# Shaping an antibody interface against DsrE

The target is the sulfur reduction protein DsrE: MTKQLVIKVTAGADAPERCSQAFTVAAVAVASGVEVSLWLTGESSWFALPGRAAEFELPHAAPLPELIDAILTGGRVTLCTQCAARRDITEDDVVEGVRIAGAQVFVREIMGEGVQALVY

The binder is an antibody Fv, starting from: VH: QVQLQQSGPRLVRPSQTLSLTCAISGDSINKILVVWSWIRQSPSRGLEWLGRTILINRWKNDYAVSVKSRITVNPDTSRNQFTLQLNSVTPEDTALYYCARADLLSNKNVFGYWGQGTLVTVSS VL: QSALTQPASVSGSPGQSITISCTGTSSDIGSYNYVTWYQQHPDKAPKVLLYYVSLRASGVSSRFSGSKSGNTASLTISGLQAEDQADYHCSSYAGRGQYVFGGGTKLTVL

A model of the two together, with the target as the first chain:
Amino acid sequence: MTKQLVIKVTAGADAPERCSQAFTVAAVAVASGVEVSLWLTGESSWFALPGRAAEFELPHAAPLPELIDAILTGGRVTLCTQCAARRDITEDDVVEGVRIAGAQVFVREIMGEGVQALVY
Amino acid sequence: QVQLQQSGPRLVRPSQTLSLTCAISGDSINKILVVWSWIRQSPSRGLEWLGRTILINRWKNDYAVSVKSRITVNPDTSRNQFTLQLNSVTPEDTALYYCARADLLSNKNVFGYWGQGTLVTVSS
Amino acid sequence: QSALTQPASVSGSPGQSITISCTGTSSDIGSYNYVTWYQQHPDKAPKVLLYYVSLRASGVSSRFSGSKSGNTASLTISGLQAEDQADYHCSSYAGRGQYVFGGGTKLTVL
Repeated sequence: MTKQLVIKVTAGADAPERCSQAFTVAAVAVASGVEVSLWLTGESSWFALPGRAAEFELPHAAPLPELIDAILTGGRVTLCTQCAARRDITEDDVVEGVRIAGAQVFVREIMGEGVQALVY
Repeated sequence: QVQLQQSGPRLVRPSQTLSLTCAISGDSINKILVVWSWIRQSPSRGLEWLGRTILINRWKNDYAVSVKSRITVNPDTSRNQFTLQLNSVTPEDTALYYCARADLLSNKNVFGYWGQGTLVTVSS
Repeated sequence: QSALTQPASVSGSPGQSITISCTGTSSDIGSYNYVTWYQQHPDKAPKVLLYYVSLRASGVSSRFSGSKSGNTASLTISGLQAEDQADYHCSSYAGRGQYVFGGGTKLTVL
């Protein structure tokens, strides 16, 4: 039986260690066969755009672009609707495989039977 | 400690396939998010990254544009090794070939472990 | 041809400082801080000298330092010693699982 993990990351460059931990945990979970749904909110919203994850800097951390690519390979990445609108990001702007969806979808995901949820 | 031991032929004729093996000791190829790469070195071009295989939820390969139509990198989990196949070789493929390991989850994310190198000559 | 441009050779006398440049593009060095310098002595595999632009690998002397500005990374060796005579290679992550290397620089200690 496949386990489900929903992760919301609320930090980006504004809190680099918290941001990096969210993406690292998500990537390791995907690589471990967990069904992962990653939600980008707050300053992590920028990483939904091509090239923007490359701007993230944290010494000794795994490369954020590689972590995102790993997560997209085996999981789902969602950009928060309001976070996108606030930053003038549209569906045409985001990296292939990223969807835009709102809080109602997030709540539905985390209330699923046997789902675990983490917020960073 | 992690060691990478290479094997394979030193002479390959033009148009044939170059095949090399990198055996791993002190580590397992079945580690997630570890990069297993092939890199070659020639006097005219220096070091050149050729390709990698990496275990995520499945094995994923990435290849340099210059060789991607001719290259395959394969993990062999039962023998704890990985291989390079480079098809349709020409004399320009003559080089010293290295295998190398990097760990995406380590704080270094660099090729910290290299094989001993295998000089492959492509000639008639 | 190499994706990153290094001088083919540099030289210096013992005790001097020298700098080796490594110039890439906005798609590699300009975008990523995953820049690595390798030292290679004859008949040996490359060894990591610096990583993440400026961090020294274990056991590497503080005489080795690194920096980056725009699309160019630099390796500086101060207090040059005879054993520093070697080839020096830069590399960078280039996105989407790609890596690029420079053509290498031969350092001669006079």

The site on DsrE spans a largely nonpolar helix around Val28 and Ala31, a loop running through Glu57, His60 and Pro63, and a helix bearing acidic Glu66 and Asp69. Binder residues are marked VH or VL and numbered sequentially along each chain; unmarked residues belong to DsrE. Every structure and outcome here reflects how a prediction model sees the interface, not a laboratory measurement.

## Around Pro63 and Glu66

What does VH N109S/VL Y32L do to the starting design? Computed binding goes up sharply, making this the best design so far. In CDR-H3, VH Ser109 keeps asparagine's contact with Pro63 and adds a hydrogen bond to Glu66. In CDR-L1, VL Leu32 rests against Ala54 as tyrosine did, while VL Tyr34 gains Pro65. Smaller side chains may let the loops settle closer, though neither swap is tested alone.

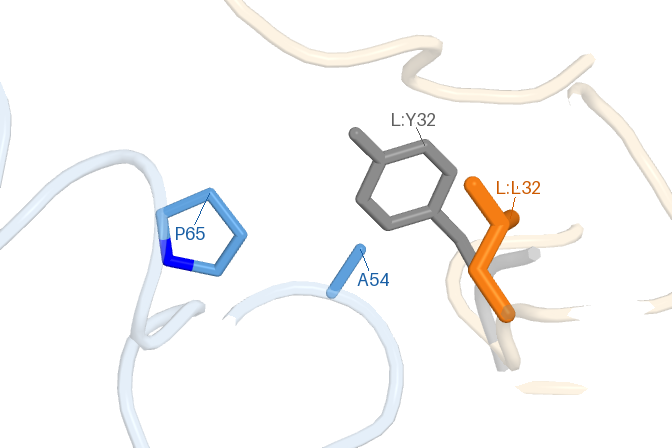
VL Y32L is shown with DsrE Ala54 and Pro65, the old side chain gray, the new one orange and target residues blue. Throughout, dashed lines are the polar contacts of just the one model drawn; the description keeps to bonds found in a majority of the models.

How does VH L104I/VL Y99N fare in the CDR3 loops? It ranks higher, and both swaps carry forward. VH Ile104 lies against Glu66 just as leucine did. VL Asn99 gives up tyrosine's hydrogen bond to Glu66, but VL Arg96 gains a backbone hydrogen bond with Asp69 and VL Ser31 reaches Glu55. The benefit may come from these adjustments nearby.

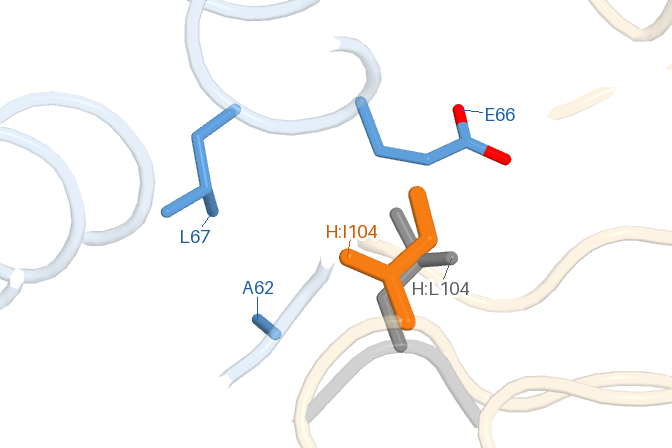
VH L104I appears with DsrE Ala62, Glu66 and Leu67.

What follows from VH K31N/VL N99Y? The design is inferior by the score and is dropped. VH position 31, in CDR-H1, has no lasting target contact either way. The restored VL Tyr99 only grazes Glu66, and VH Ile56 loses Ala31, so the ring may add bulk here with little return.

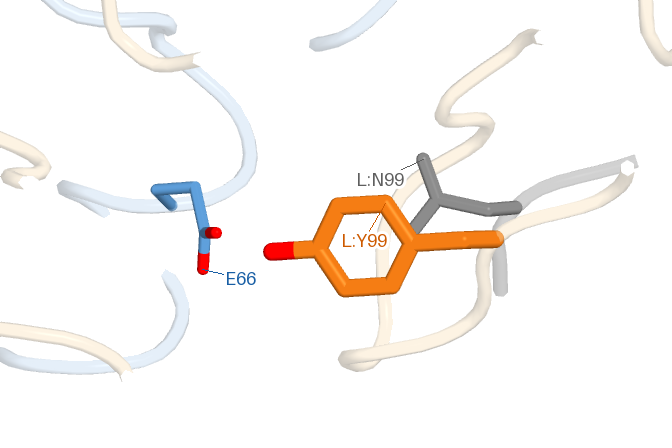
VL N99Y is drawn beside DsrE Glu66.

Does VH I56V/I104L change the ranking? It stays about level, so the best design so far stands. In CDR-H2, VH Val56 touches Ala31, Ala70 and Thr73 as isoleucine did, and VH Leu104 still meets Glu66. Similar branched, nonpolar side chains seem able to cover the same surfaces.

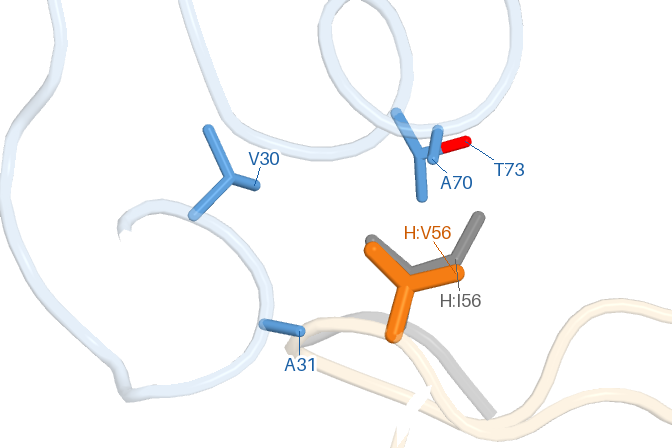
VH I56V is shown among DsrE Val30, Ala31, Ala70 and Thr73.

Where does VL S31T/Y93L land? Computed binding is essentially unchanged, and neither swap is kept. VL Thr31 preserves serine's contact with Glu55. In CDR-L3, VL Leu93 trades tyrosine's packing and hydrogen bond at Glu66 for contact with Pro63. New salt bridges from VH Arg52 and VH Lys60 to Asp69 may compensate, although VH Asp62 also brings a like charge near it.

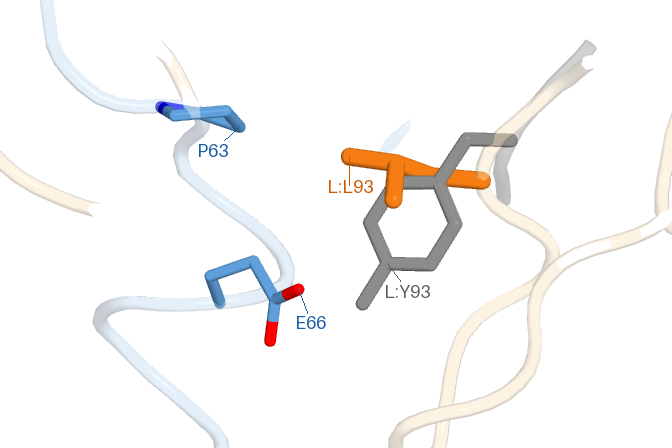
VL Y93L appears with DsrE Pro63 and Glu66.

What about VH I104L/V110S, both in CDR-H3? This round ranks lower and is set aside. VH Leu104 retains the Glu66 contact, and VH position 110 has no steady partner on DsrE before or after. Elsewhere, contacts with Ala31 and Glu55 are lost. Since VH I104L is tolerated alongside VH I56V, valine at VH 110 may support the loop's shape, but the direct contacts do not explain the drop.

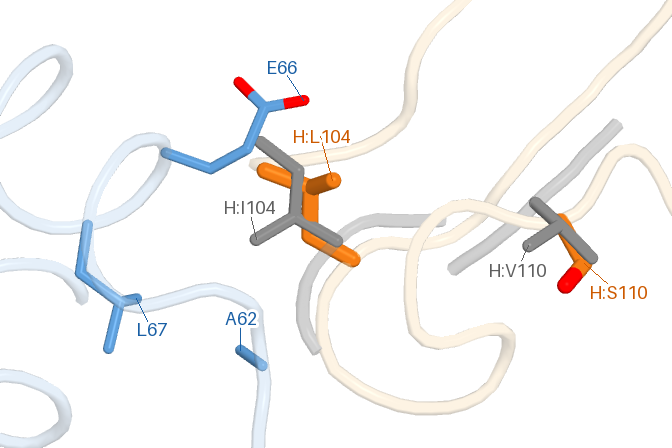
VH I104L/V110S is drawn with DsrE Ala62, Glu66 and Leu67.

## The Ala31 and Ala54 patches

How does VH L33G/VL N33H compare? It ranks far lower and is discarded. Beforehand, VH Leu33 in CDR-H1 covers Val28 and Ala31, while VL Asn33 just brushes Glu57. The variant cannot be placed on DsrE with confidence, so its contacts are unknown. Glycine removes a nonpolar side chain and adds flexibility, a plausible cost, though histidine may contribute.

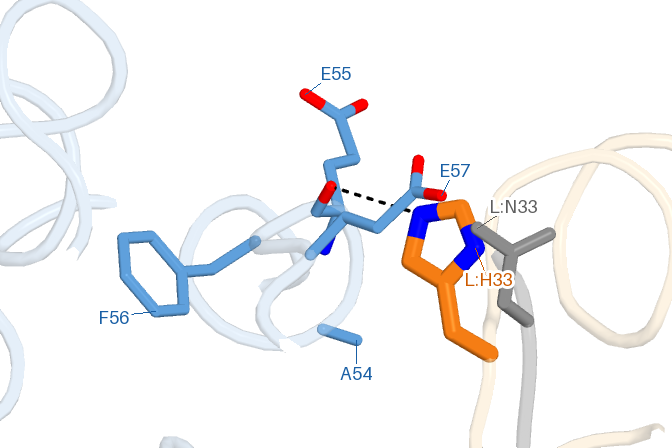
VL N33H is shown with DsrE Ala54, Glu55, Phe56 and Glu57.

What happens with VH N57I/R58S in CDR-H2? Computed binding goes down steeply, and the pair is left behind. VH Ile57 keeps asparagine's Val30 contact, adding Gly74 and a backbone hydrogen bond with Ala31. VH Ser58 loses arginine's faint touch on Thr73, and VL Tyr93 shifts its hydrogen bond from Glu66 to Asp69. These changes offer no clear reason for so large a fall.

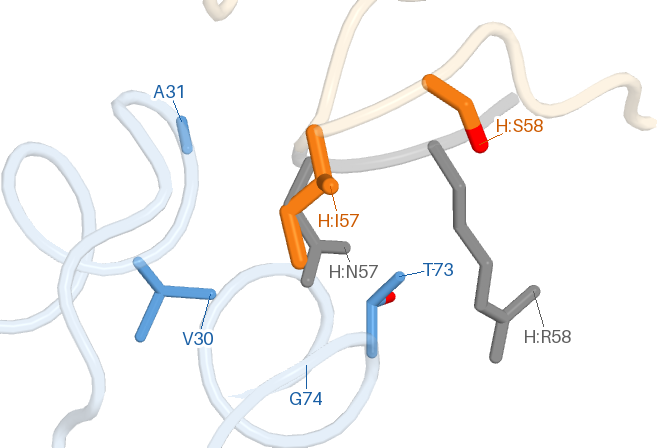
VH N57I/R58S appears with DsrE Val30, Ala31, Thr73 and Gly74.

How does VL L32Y/N33A fare? It is far inferior by the score and is not retained. VL Tyr32 meets Ala54 as leucine did, and VL Ala33 sits against Glu57, which asparagine only skimmed. However, VL Ser31 loses Glu55, VL Tyr34 loses Ala54 and VH Asn107 loses His60. The larger ring or the missing amide may unsettle CDR-L1.

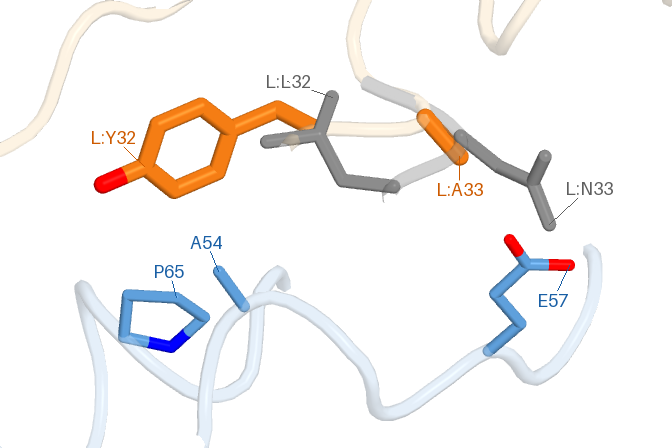
VL L32Y/N33A is drawn with DsrE Ala54, Glu57 and Pro65.

## The surface around Pro63

What is the effect of VL L32K/Y34S? The variant ranks far below the best design so far. VL Lys32 still reaches Ala54. VL Tyr34 covers Ala54, Pro63 and Pro65 and hydrogen bonds to the Leu64 backbone, whereas serine keeps none of this. Aromatic rings pack well against prolines, so losing the ring is the likelier cause.

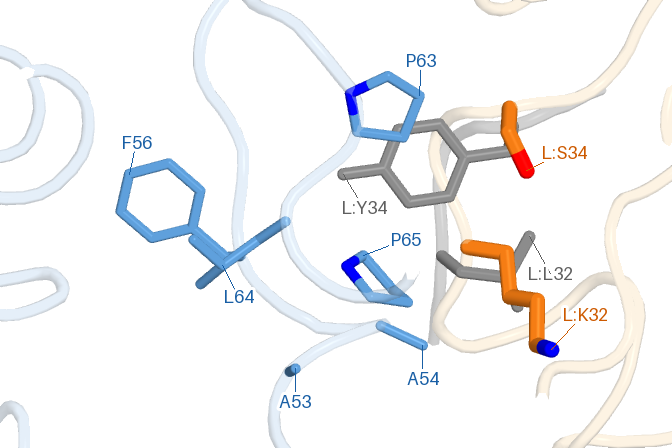
VL L32K/Y34S is shown with DsrE Ala54, Phe56, Pro63, Leu64 and Pro65.

Where does VH I32L/I104L/S109N rank? Much lower, so all three swaps are dropped. Each position keeps its partner: VH Leu32 has Ala31, VH Leu104 has Glu66 and VH Asn109 has Pro63. Other binder residues lose contacts with Ala31, Ala54 and Glu55. Side-chain shape may affect how the whole Fv sits, but no single swap can be blamed.

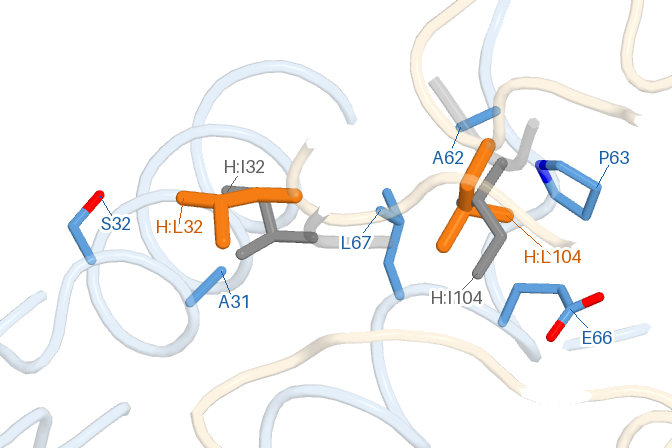
VH I32L/I104L appears with DsrE Ala31, Ser32, Pro63, Glu66 and Leu67.

What does VH S109R/VL Y34K do? Computed binding goes down by a wide margin, leaving the best design so far in place. VH Arg109 keeps Pro63 and adds a salt bridge to Glu66. Of tyrosine's contacts, VL Lys34 retains only Pro63. Both rounds that replace VL Tyr34 fall sharply, suggesting that its ring and hydroxyl matter, though each includes a second swap.

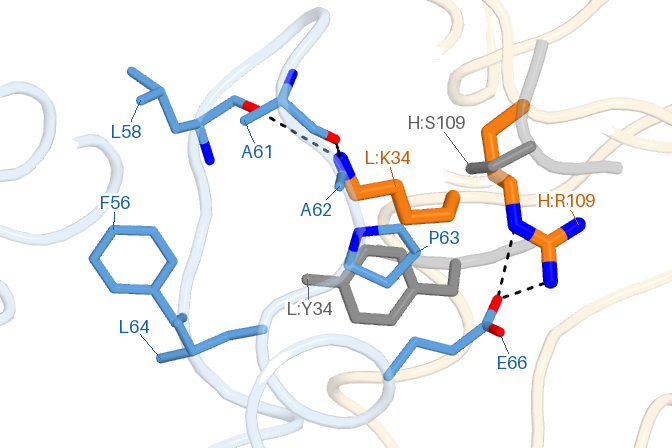
VH S109R/VL Y34K is drawn with DsrE Phe56, Leu58, Pro63, Leu64 and Glu66.

## Glu66, Asp69 and His60

How does VH A102K/VL V53A/VL N99Y compare? It is superior by the score, and all three swaps carry forward. None of the old side chains has a steady target contact. Now VH Lys102 in CDR-H3 forms a salt bridge with Glu66, taking over from VH Arg52, while VL Tyr99 lies against Glu66 and hydrogen bonds to it. VL Ala53 in CDR-L2 stays out of contact. Because VL N99Y also appears in a lower-ranked round, its value probably depends on its surroundings, perhaps on lysine holding Glu66 within reach.

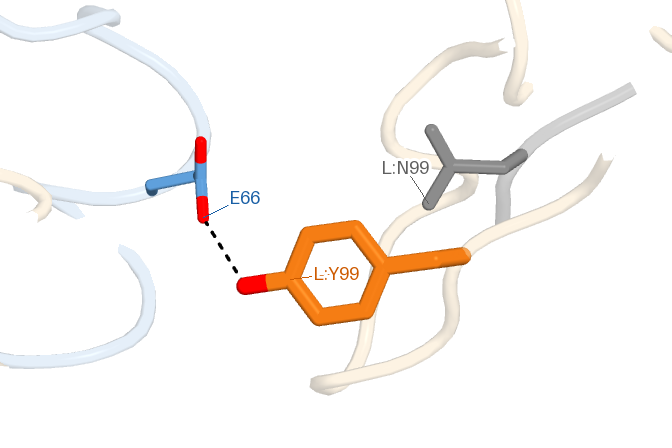
VL N99Y is shown next to DsrE Glu66.

What comes of VH N107Q/VL Y93M? It ranks lower and is not adopted. In CDR-H3, VH Gln107 keeps the His60 contact and adds a hydrogen bond. VL Met93 retains Pro65 and Glu66 and gains Pro63, but loses tyrosine's packing and hydrogen bond at Asp69. That loss, with fewer contacts at Val28 and Ala31, may outweigh the gains.

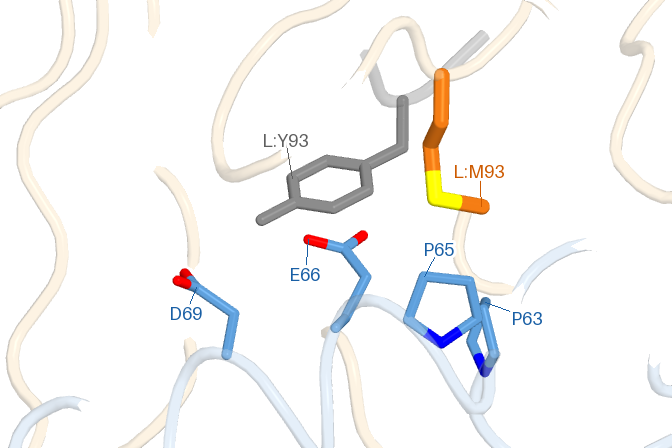
VL Y93M appears with DsrE Pro63, Pro65, Glu66 and Asp69.

## The whole interface

The overall best design carries VH A102K/L104I/N109S and VL Y32L/V53A, with VL Tyr99 back as it began. It ranks far higher than the start, and its interface is predicted with confidence.

Its sequences are: VH: QVQLQQSGPRLVRPSQTLSLTCAISGDSINKILVVWSWIRQSPSRGLEWLGRTILINRWKNDYAVSVKSRITVNPDTSRNQFTLQLNSVTPEDTALYYCARKDILSNKSVFGYWGQGTLVTVSS VL: QSALTQPASVSGSPGQSITISCTGTSSDIGSLNYVTWYQQHPDKAPKVLLYYASLRASGVSSRFSGSKSGNTASLTISGLQAEDQADYHCSSYAGRGQYVFGGGTKLTVL

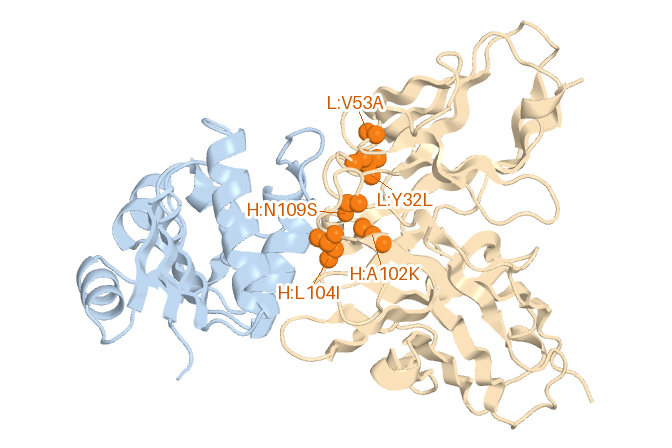
The final complex shows DsrE in pale blue and the binder in pale orange, with side chains that differ from the start as orange spheres.

Against DsrE, the predictions favor branched nonpolar side chains over the Val28 and Ala31 patch, supplied by VH Ile32, Leu33, Ile56 and Leu105. Along the central loop and its prolines they favor tyrosines, VL Tyr34 and VL Tyr52, which combine packing with hydrogen bonds to the target backbone. The preferred design also has compact VH Ser109 at Pro63 and VL Leu32 in CDR-L1. At the acidic helix, the favored arrangement surrounds Glu66 with a positive charge from VH Lys102, a hydroxyl from VL Tyr99 and packing from VH Ile104, while VL Tyr93 hydrogen bonds to Asp69.

Since the swaps come in groups, the cautions are inferences: avoid stripping the side chain from VH Leu33, replacing VL Tyr34 with a small or charged residue, or altering VH Asn57 and Arg58 together. An added salt bridge or hydrogen bond does not guarantee better predicted binding when packing is lost elsewhere.